The target is a RidA family protein from Pseudomonadota. The site on it consists of a long loop and the beginning of the helix that follows, and the binder is a 65-residue miniprotein with three helices. All structures and binding outcomes described here are computed, not measured.

Target sequence: MPLDPATGACPVRQPSPPPPQGLYVPARRHNDLVFVSGMTPRRNGVLLHAGQVAADAPAELYEEAVRLATGNALQAAETQLRSAERIASVVSLTVYVNAPPGFTRHSQIADIASRHIQDRLPAVLPSRAAIGVASLPGNAVVEISMIASVSSGD

Starting binder sequence: QEENQEKANKTVQKIQKLEKELIDKGSSGEKELRKELKENGFSPEVQEMWLRQYRAYVKWYKKKQ

The two are predicted to dock like this:
Amino acid sequence: MPLDPATGACPVRQPSPPPPQGLYVPARRHNDLVFVSGMTPRRNGVLLHAGQVAADAPAELYEEAVRLATGNALQAAETQLRSAERIASVVSLTVYVNAPPGFTRHSQIADIASRHIQDRLPAVLPSRAAIGVASLPGNAVVEISMIASVSSGD
Amino acid sequence: QEENQEKANKTVQKIQKLEKELIDKGSSGEKELRKELKENGFSPEVQEMWLRQYRAYVKWYKKKQ
């Protein structure tokens, strides 16, 4: 079947999300929803942002980590698109923060993810949780999962 | 594959330590960090990402003093 080069959908060279670090897939599609596994700020298999957030640090210190993890999640969602489809929105966003006791700026860190999504998609903001956790895989500073919706190009 | 990932992780840790040594050097610290990232094979995109984070880190550190 010839491709539709105007949409760039299938088989568009898809972004390369981080490979899974276990017995799961990066994303799984069910009908028009894509369930995206938790993504850490990896590039080419390398975790570029590790360690616990500093209790007194402003959220902007973690902008690159959150943007990279969010981008990885969107790339994983994009692998589930068919011809002429696009990610229409992020329906649900969960941001896990590797946080010490006393850290209180979870929402400000998560806002970086929300803004990155807004920069990439012309859609309403997702529902969201921003959660501090005692540890994350590989000692990642953040982990991001999402549920995305798909729509046809028409 | 696991070998390459472990090497990359050690390199990341080395550069993170270097950031602490460079924090008081202003623009020469930034130049040195970029050089180290380039010499260790990080792409221009990763170099810029890292430098943006470093600048935020330096800004925060200076406010704490």

At the start, the binder relies mostly on helix 3. Its V46 and M49 lie against target L48, its W60 covers the target from A54 to L61, and its E45, R52 and K64 form salt bridges with target R43, E64 and D56, respectively. Each candidate is made from, and compared with, the best design so far, called the parent sequence.

## Candidate 1: F42Y/M49K/A56R

Binder M49 rests against target L48, E64 and L68, while F42 and A56 only graze target L48 and L61, respectively. In the presence of these substitutions, predicted binding appears greatly diminished. The binder cannot be placed reliably, so its new contacts are unknown. Putting a charged lysine between leucines is a plausible cause, though the other substitutions may contribute.

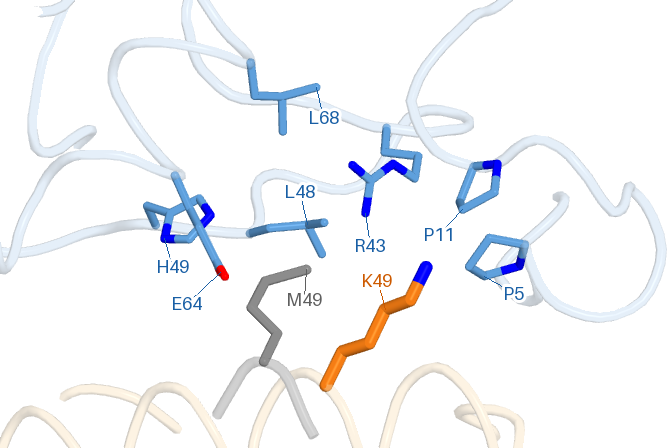
M49K near target L48, E64 and L68, with the old side chain in gray, the new one in orange and target residues in blue. Dashes in these pictures mark polar contacts in a single prediction; the text goes by what most predictions agree on, which may be fewer bonds.

## Candidate 2: Q53L/W60I/K64H

Binder Q53 hydrogen-bonds to target H49, W60 spreads over target A54, D56, A57, P58 and L61, and K64 pairs with target D56. The modelled interface after these substitutions is far less stable. No dependable binding mode emerges. Isoleucine probably cannot cover the surface an indole ring does, and both polar interactions are put at risk too.

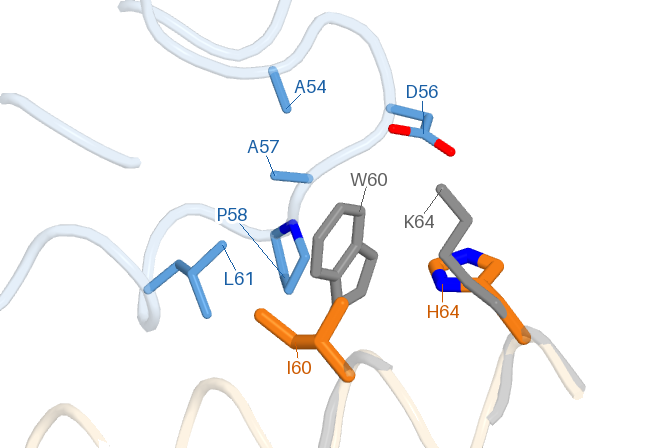
W60I/K64H laid onto the parent's pose, beside target A54, D56, P58 and L61.

## Candidate 3: F42M/V46L/M49F

All three binder residues meet target L48, F42 only faintly, and M49 also reaches target E64 and L68. The likely effect is that binding gets stronger, and this candidate becomes the parent sequence.

F49 keeps the methionine's partners and adds target A65, L46 leans on target R43, and M42 makes no lasting contact. Helix 1 also engages: binder V12 meets target L48, and Q16 lies against target H49 while hydrogen-bonding to the backbone of target A50. The gain may come from this broader packing.

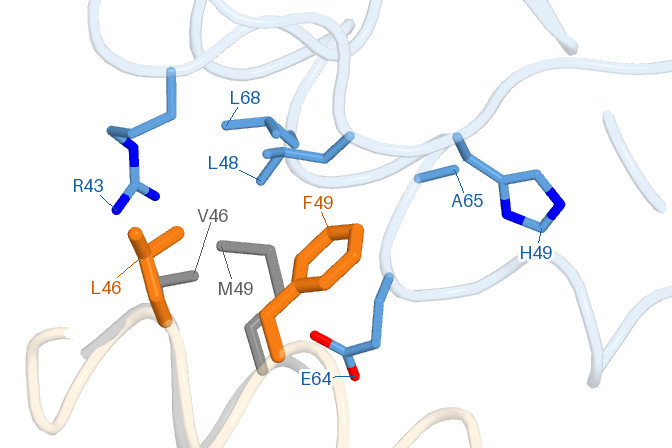
M49F/V46L among target R43, L48, E64, A65 and L68.

## Candidate 4: E2F/N9Q/S43E

Binder N9, in helix 1, brushes target V46 and L47, while E2 and the loop residue S43 have no regular partner. There is reason to expect that these substitutions make binding stronger, and all are carried forward. Q9 now rests on target L47 and hydrogen-bonds to its backbone, while F2 and E43 make no persistent contact. Glutamine's extra methylene probably brings the amide within reach of the target loop.

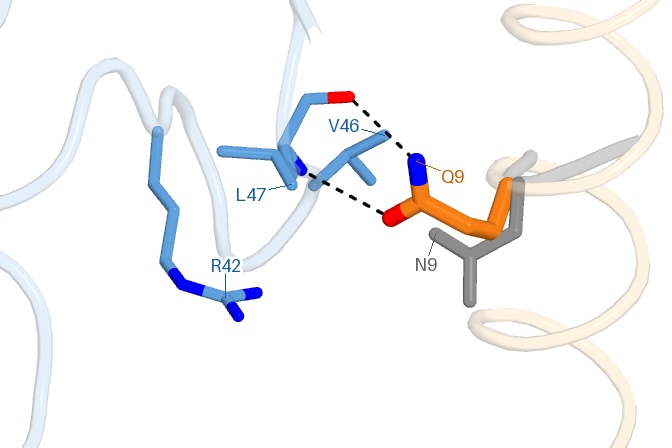
N9Q beside target V46 and L47.

## Candidate 5: Q5I/W50Y

Binder Q5, in helix 1, hydrogen-bonds to the backbone of target G45, and W50, in helix 3, sits against target L48. With Q5I/W50Y, predicted affinity rises, giving a new parent sequence.

I5 trades the hydrogen bond for packing against target G45, and Y50 both touches target L48 and hydrogen-bonds to its backbone. Binder V12 loses a contact with target V46. Tyrosine may suit the loop by offering a ring and a hydroxyl together, but neither substitution is tested alone.

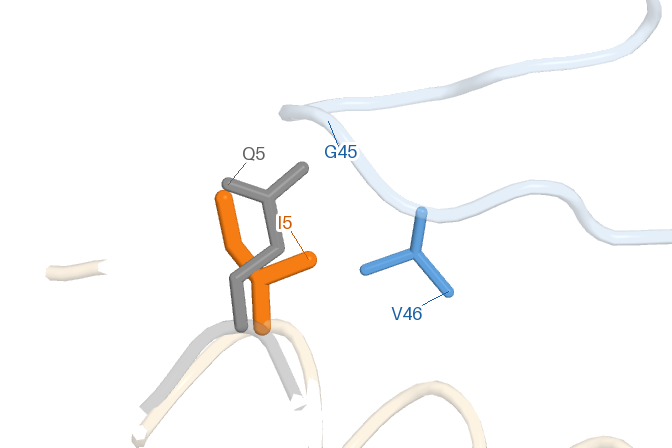
Q5I beside target G45 and V46.

## Candidate 6: A8M/E43W/K64Y

Binder A8 touches target V46, E43 by now forms a salt bridge with target R43, and K64 pairs with target D56. After these substitutions, affinity is expected to decrease sharply. M8 still meets target V46, but W43 only skims target N44 and Y64 has no stable partner. The binder shifts, and F49 leaves target A65 and L68. Removing charge pairs at both ends of the interface may let it slide.

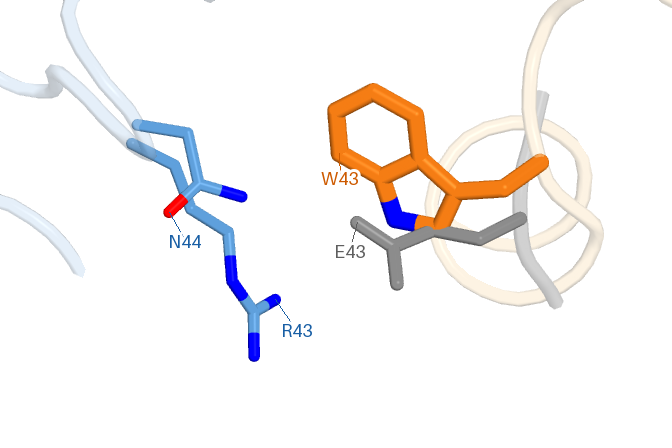
E43W near target R43 and N44.

## Candidate 7: A8E/A56V/Y57A

Binder A8 contacts target V46, and A56 and Y57, in helix 3, both lie on target L61. With these substitutions present, modelled binding appears enhanced, and they enter the parent sequence.

E8 stays on target V46, V56 reaches target E60 as well as L61, and A57 hardly meets L61. Binder W60 gains contact with target A54 and a hydrogen bond to the backbone of target D56. Moving bulk from position 57 to 56 may let the tryptophan settle more closely.

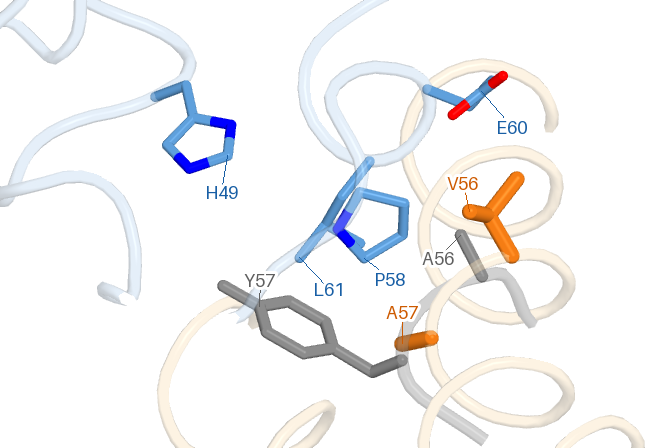
A56V/Y57A around target E60 and L61.

## Candidate 8: E8K/E45G/A57L

Binder E8 rests on target V46, E45 touches target V12 and pairs with target R43, and A57 grazes target L61. The predicted interface after these substitutions is less stable. K8 keeps its contact and L57 presses on target L61, but G45 loses both partners and W60 leaves target A54 and L61. Glycine removes a salt bridge and may loosen helix 3, while leucine may crowd the tryptophan.

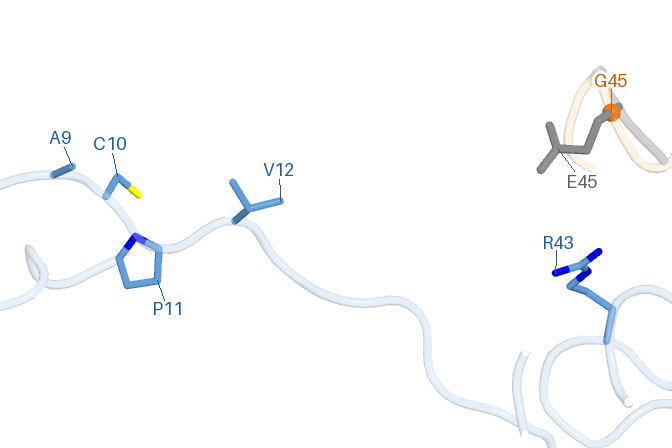
E45G near target V12 and R43.

## Candidate 9: L46F/R52F/K64N

Binder L46 lies against target V12 and L48, while R52 and K64 form salt bridges with target E64 and D56. The predicted effect is that binding gets much weaker. The complex is too uncertain to read contacts from. Losing both positive charges opposite acidic residues is a reasonable explanation, and phenylalanine may also fit poorly at 46.

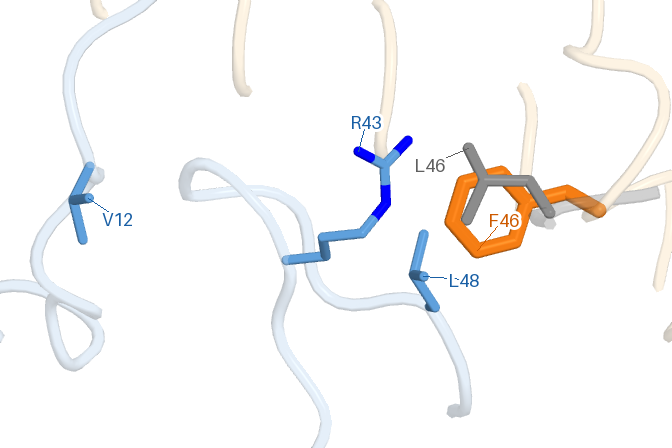
L46F beside target V12, R43 and L48.

## Candidate 10: V12G/F49L/V56E

Binder V12 touches target L48, F49 fits among target V12, L48, E64, A65 and L68, and V56 covers target E60 and L61. There is reason to expect far weaker binding from this set. No well-defined complex is predicted. Two substitutions strip nonpolar surface from around target L48 and the third puts an acid near target E60, so any of them could be responsible.

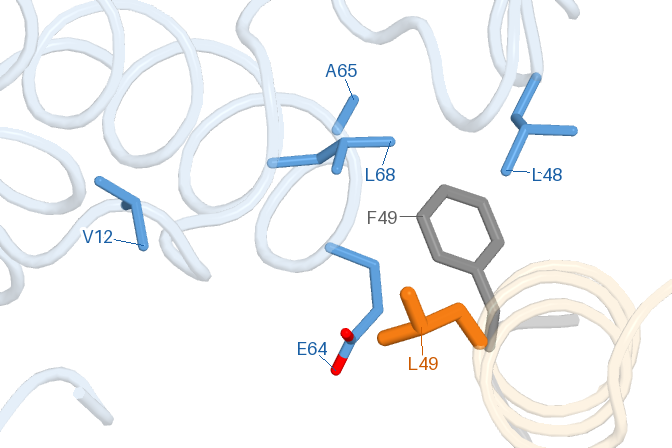
F49L among target L48, E64, A65 and L68.

## Candidate 11: V12A/E45K/F49Y

Binder V12 and F49 both contact target L48, and E45 pairs with target R43. With these substitutions, computed affinity falls steeply.

A12 scarcely reaches the loop, and K45 finds no partner. Y49 hydrogen-bonds to target H49 but leaves target A65 and L68. Binder Q53 gains a hydrogen bond to the backbone of target L61, while Y50 loses its hold on target L48. The new polar contacts apparently cannot repay the lost packing and salt bridge.

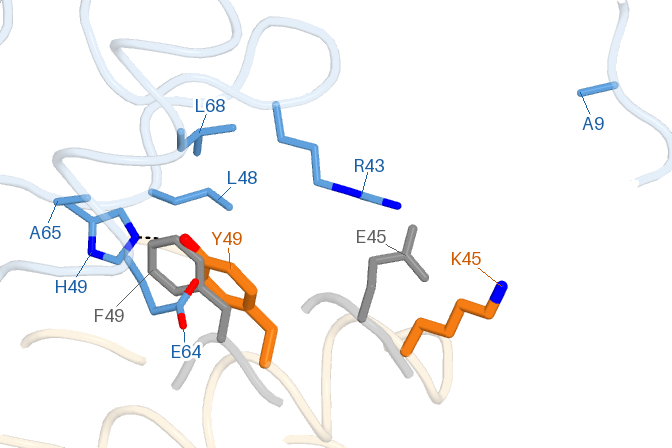
F49Y/E45K near target R43, L48, H49 and E64.

## Candidate 12: I5H/E8I/W60V

Binder I5 skims target N44 to V46, and E8 touches target V46. W60 spans the target patch from A54 to L61, with a hydrogen bond to the backbone of D56. Following these substitutions, affinity is predicted to decrease greatly.

V60 reaches only target P58, E60 and L61. H5 and I8 make much the same contacts as before, yet binder Q9 and E43 detach from target L47 and R43. Loss of the broad indole is the likeliest cause, though it is not isolated.

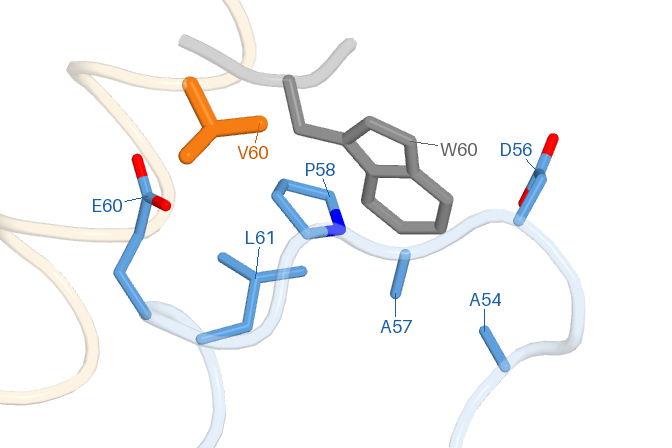
W60V against target A54, D56, P58 and L61.

## Candidate 13: E8K/V12I/V56I

Binder E8 lies on target V46, V12 on target L48, and V56 on target E60 and L61. In the presence of these substitutions, predicted binding appears diminished. Every new side chain keeps the same partners, so the contacts do not explain the result. E8K also occurs in candidate 8, but never alone.

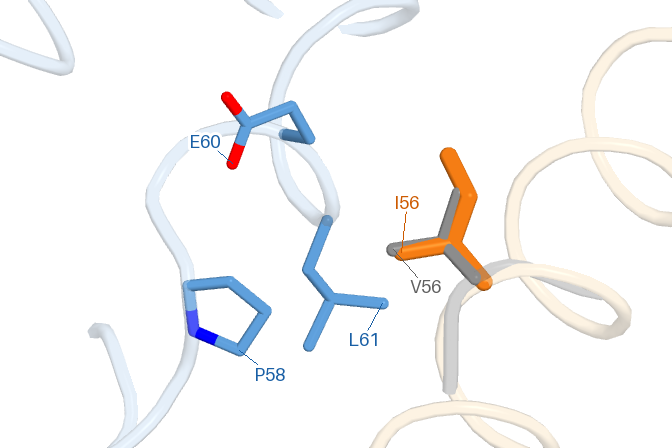
V56I beside target P58, E60 and L61.

## Candidate 14: I5N/Q16S/R52Y

Binder I5 lightly brushes the target loop, Q16 engages target H49 and the backbone of A50, and R52 pairs with target E64. The resulting interface is modelled as much less stable, with no reliable placement of the binder. Serine is probably too short to replace Q16, and tyrosine cannot form the salt bridge. As in candidate 9, R52 is lost alongside other changes, so its share is uncertain.

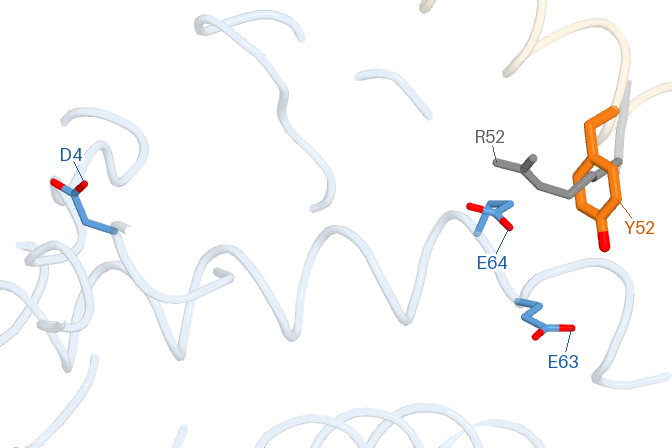
R52Y near target E63 and E64.

## Candidate 15: E8A/E43S

These substitutions restore two starting residues where binder E8 touches target V46 and E43 pairs with target R43. The likely effect is that binding gets neither stronger nor weaker, and the parent sequence is retained. A8 keeps the contact, while S43 loses the salt bridge. That bridge seems dispensable, perhaps because binder E45 also serves target R43.

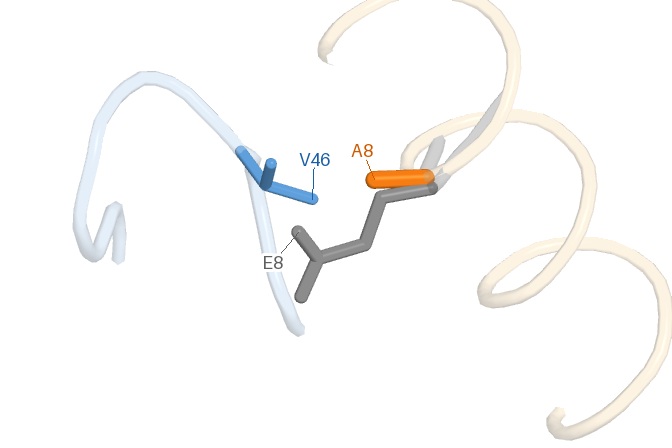
E8A beside target V46.

## Candidate 16: E19L/F49M/Q53V

Binder E19, in helix 1, has no regular partner, F49 sits among target V12, L48, E64, A65 and L68, and Q53 hydrogen-bonds to target H49 and touches E64. There is reason to expect that this set makes binding stronger, and it becomes the parent sequence.

M49 contacts target L48, H49 and E64, V53 touches target E64, and L19 stays clear. Binder L46 regains target R43, while Y50 and R52 lose some packing. These contacts do not readily explain the gain, though flexible methionine and compact valine may fit well together.

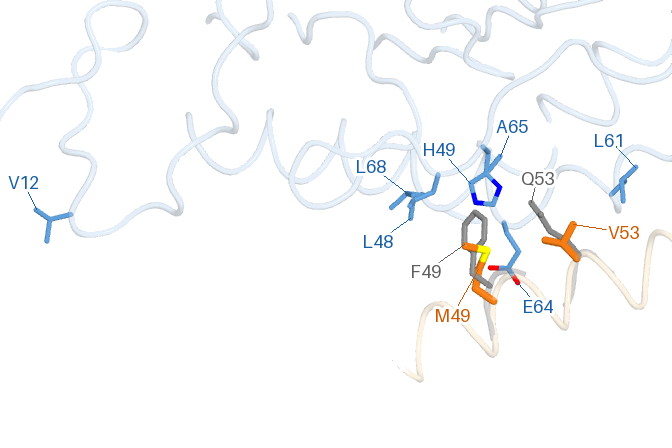
F49M/Q53V among target L48, H49 and E64.

## Candidate 17: E8P/Q9R/K64E

Binder E8 rests on target V46, Q9 hydrogen-bonds to the backbone of target L47, and K64 pairs with target D56. With these substitutions, predicted affinity falls. P8 and R9 only graze the loop, binder E64 faces the like charge of target D56, and W60 loses its hydrogen bond to that residue's backbone. Repulsion, lost hydrogen bonds and a proline within helix 1 could all contribute.

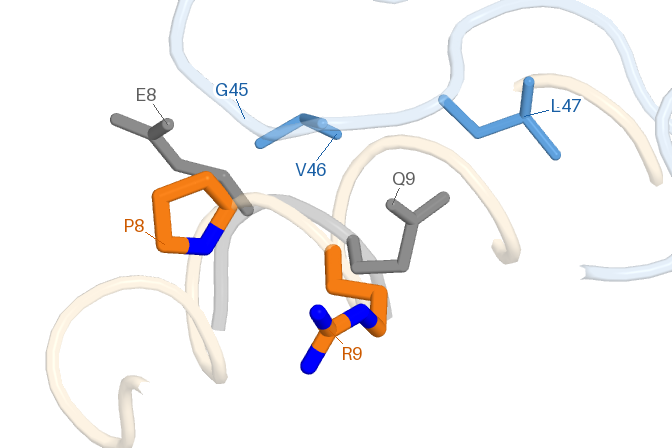
Q9R/E8P along target G45, V46 and L47.

## Candidate 18: Q1G/K31E/L46V

Binder Q1, at the N terminus, and K31, in helix 2, have no lasting target contact, while L46 touches target R43 and L48. After these substitutions, affinity is expected to stay about where it was, and the parent sequence stands. Binder V46 keeps only target L48, suggesting that packing against R43 adds little.

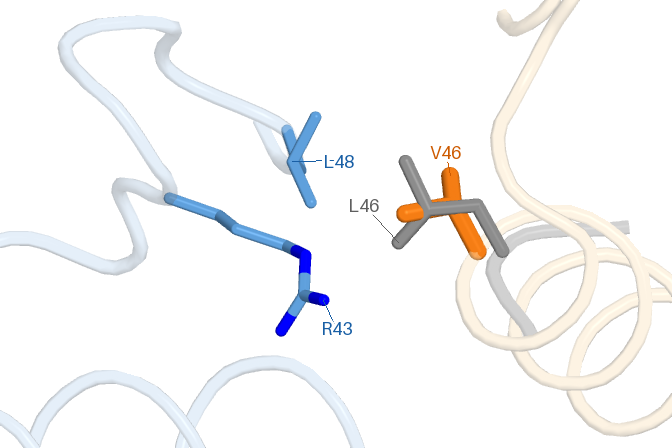
L46V beside target R43 and L48.

## Candidate 19: K35R/P44E/L46V

Binder K35, in helix 2, and P44, at the start of helix 3, lie outside the interface, and L46 again meets target R43 and L48. In the presence of this set, predicted binding appears essentially unaffected, so it is not carried forward. R35 and E44 find no partner, and binder V46 retains target L48. Either leucine or valine seems adequate here.

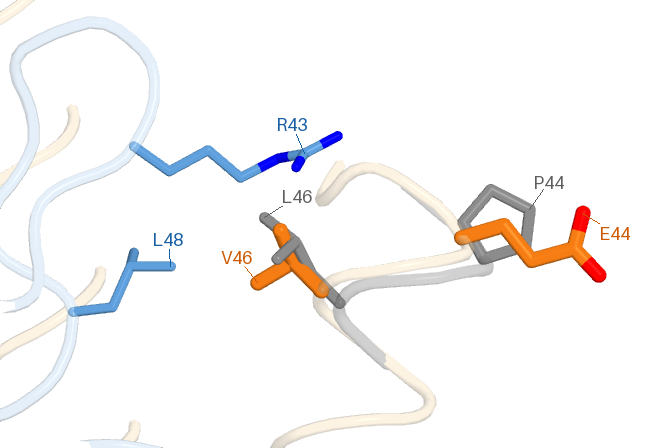
L46V/P44E near target R43 and L48.

## The best design and what the target favors

Candidate 16 is the best design overall, with a confidently modelled interface and far better predicted binding than the start. It accumulates the substitutions of candidates 3, 4, 5, 7 and 16, with position 49 returned to methionine.

Final binder sequence: QFENIEKEQKTVQKIQKLLKELIDKGSSGEKELRKELKENGMEPELQEMYLRVYRVAVKWYKKKQ

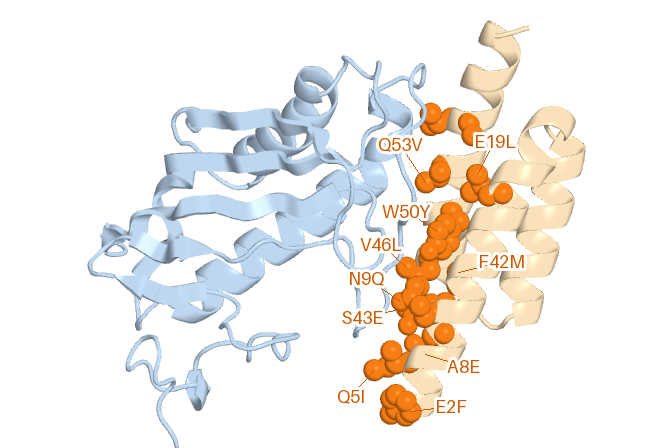
The final complex, with the target in pale blue, the binder in pale orange and side chains that differ from the start as orange spheres.

The predictions favor a nonpolar center around target L48, built from binder V12, leucine or valine at 46, and methionine or phenylalanine at 49. Further along helix 3, they favor valines at 53 and 56, a small residue at 57, and tryptophan at 60 to cover the target from A54 to L61. Binder Q9, Q16 and Y50 supply polar groups that reach the backbone of the target loop. Binder E45, R52 and K64 complement the charges of target R43, E64 and D56, while the acids at binder positions 8 and 43 appear optional.

Because substitutions come in groups, individual penalties remain inferences. Even so, the predictions disfavor designs that shrink W60 or V12, put lysine, leucine or tyrosine at 49, disrupt the glutamines' hydrogen bonds to the target backbone, or remove or reverse the charges at 45, 52 and 64.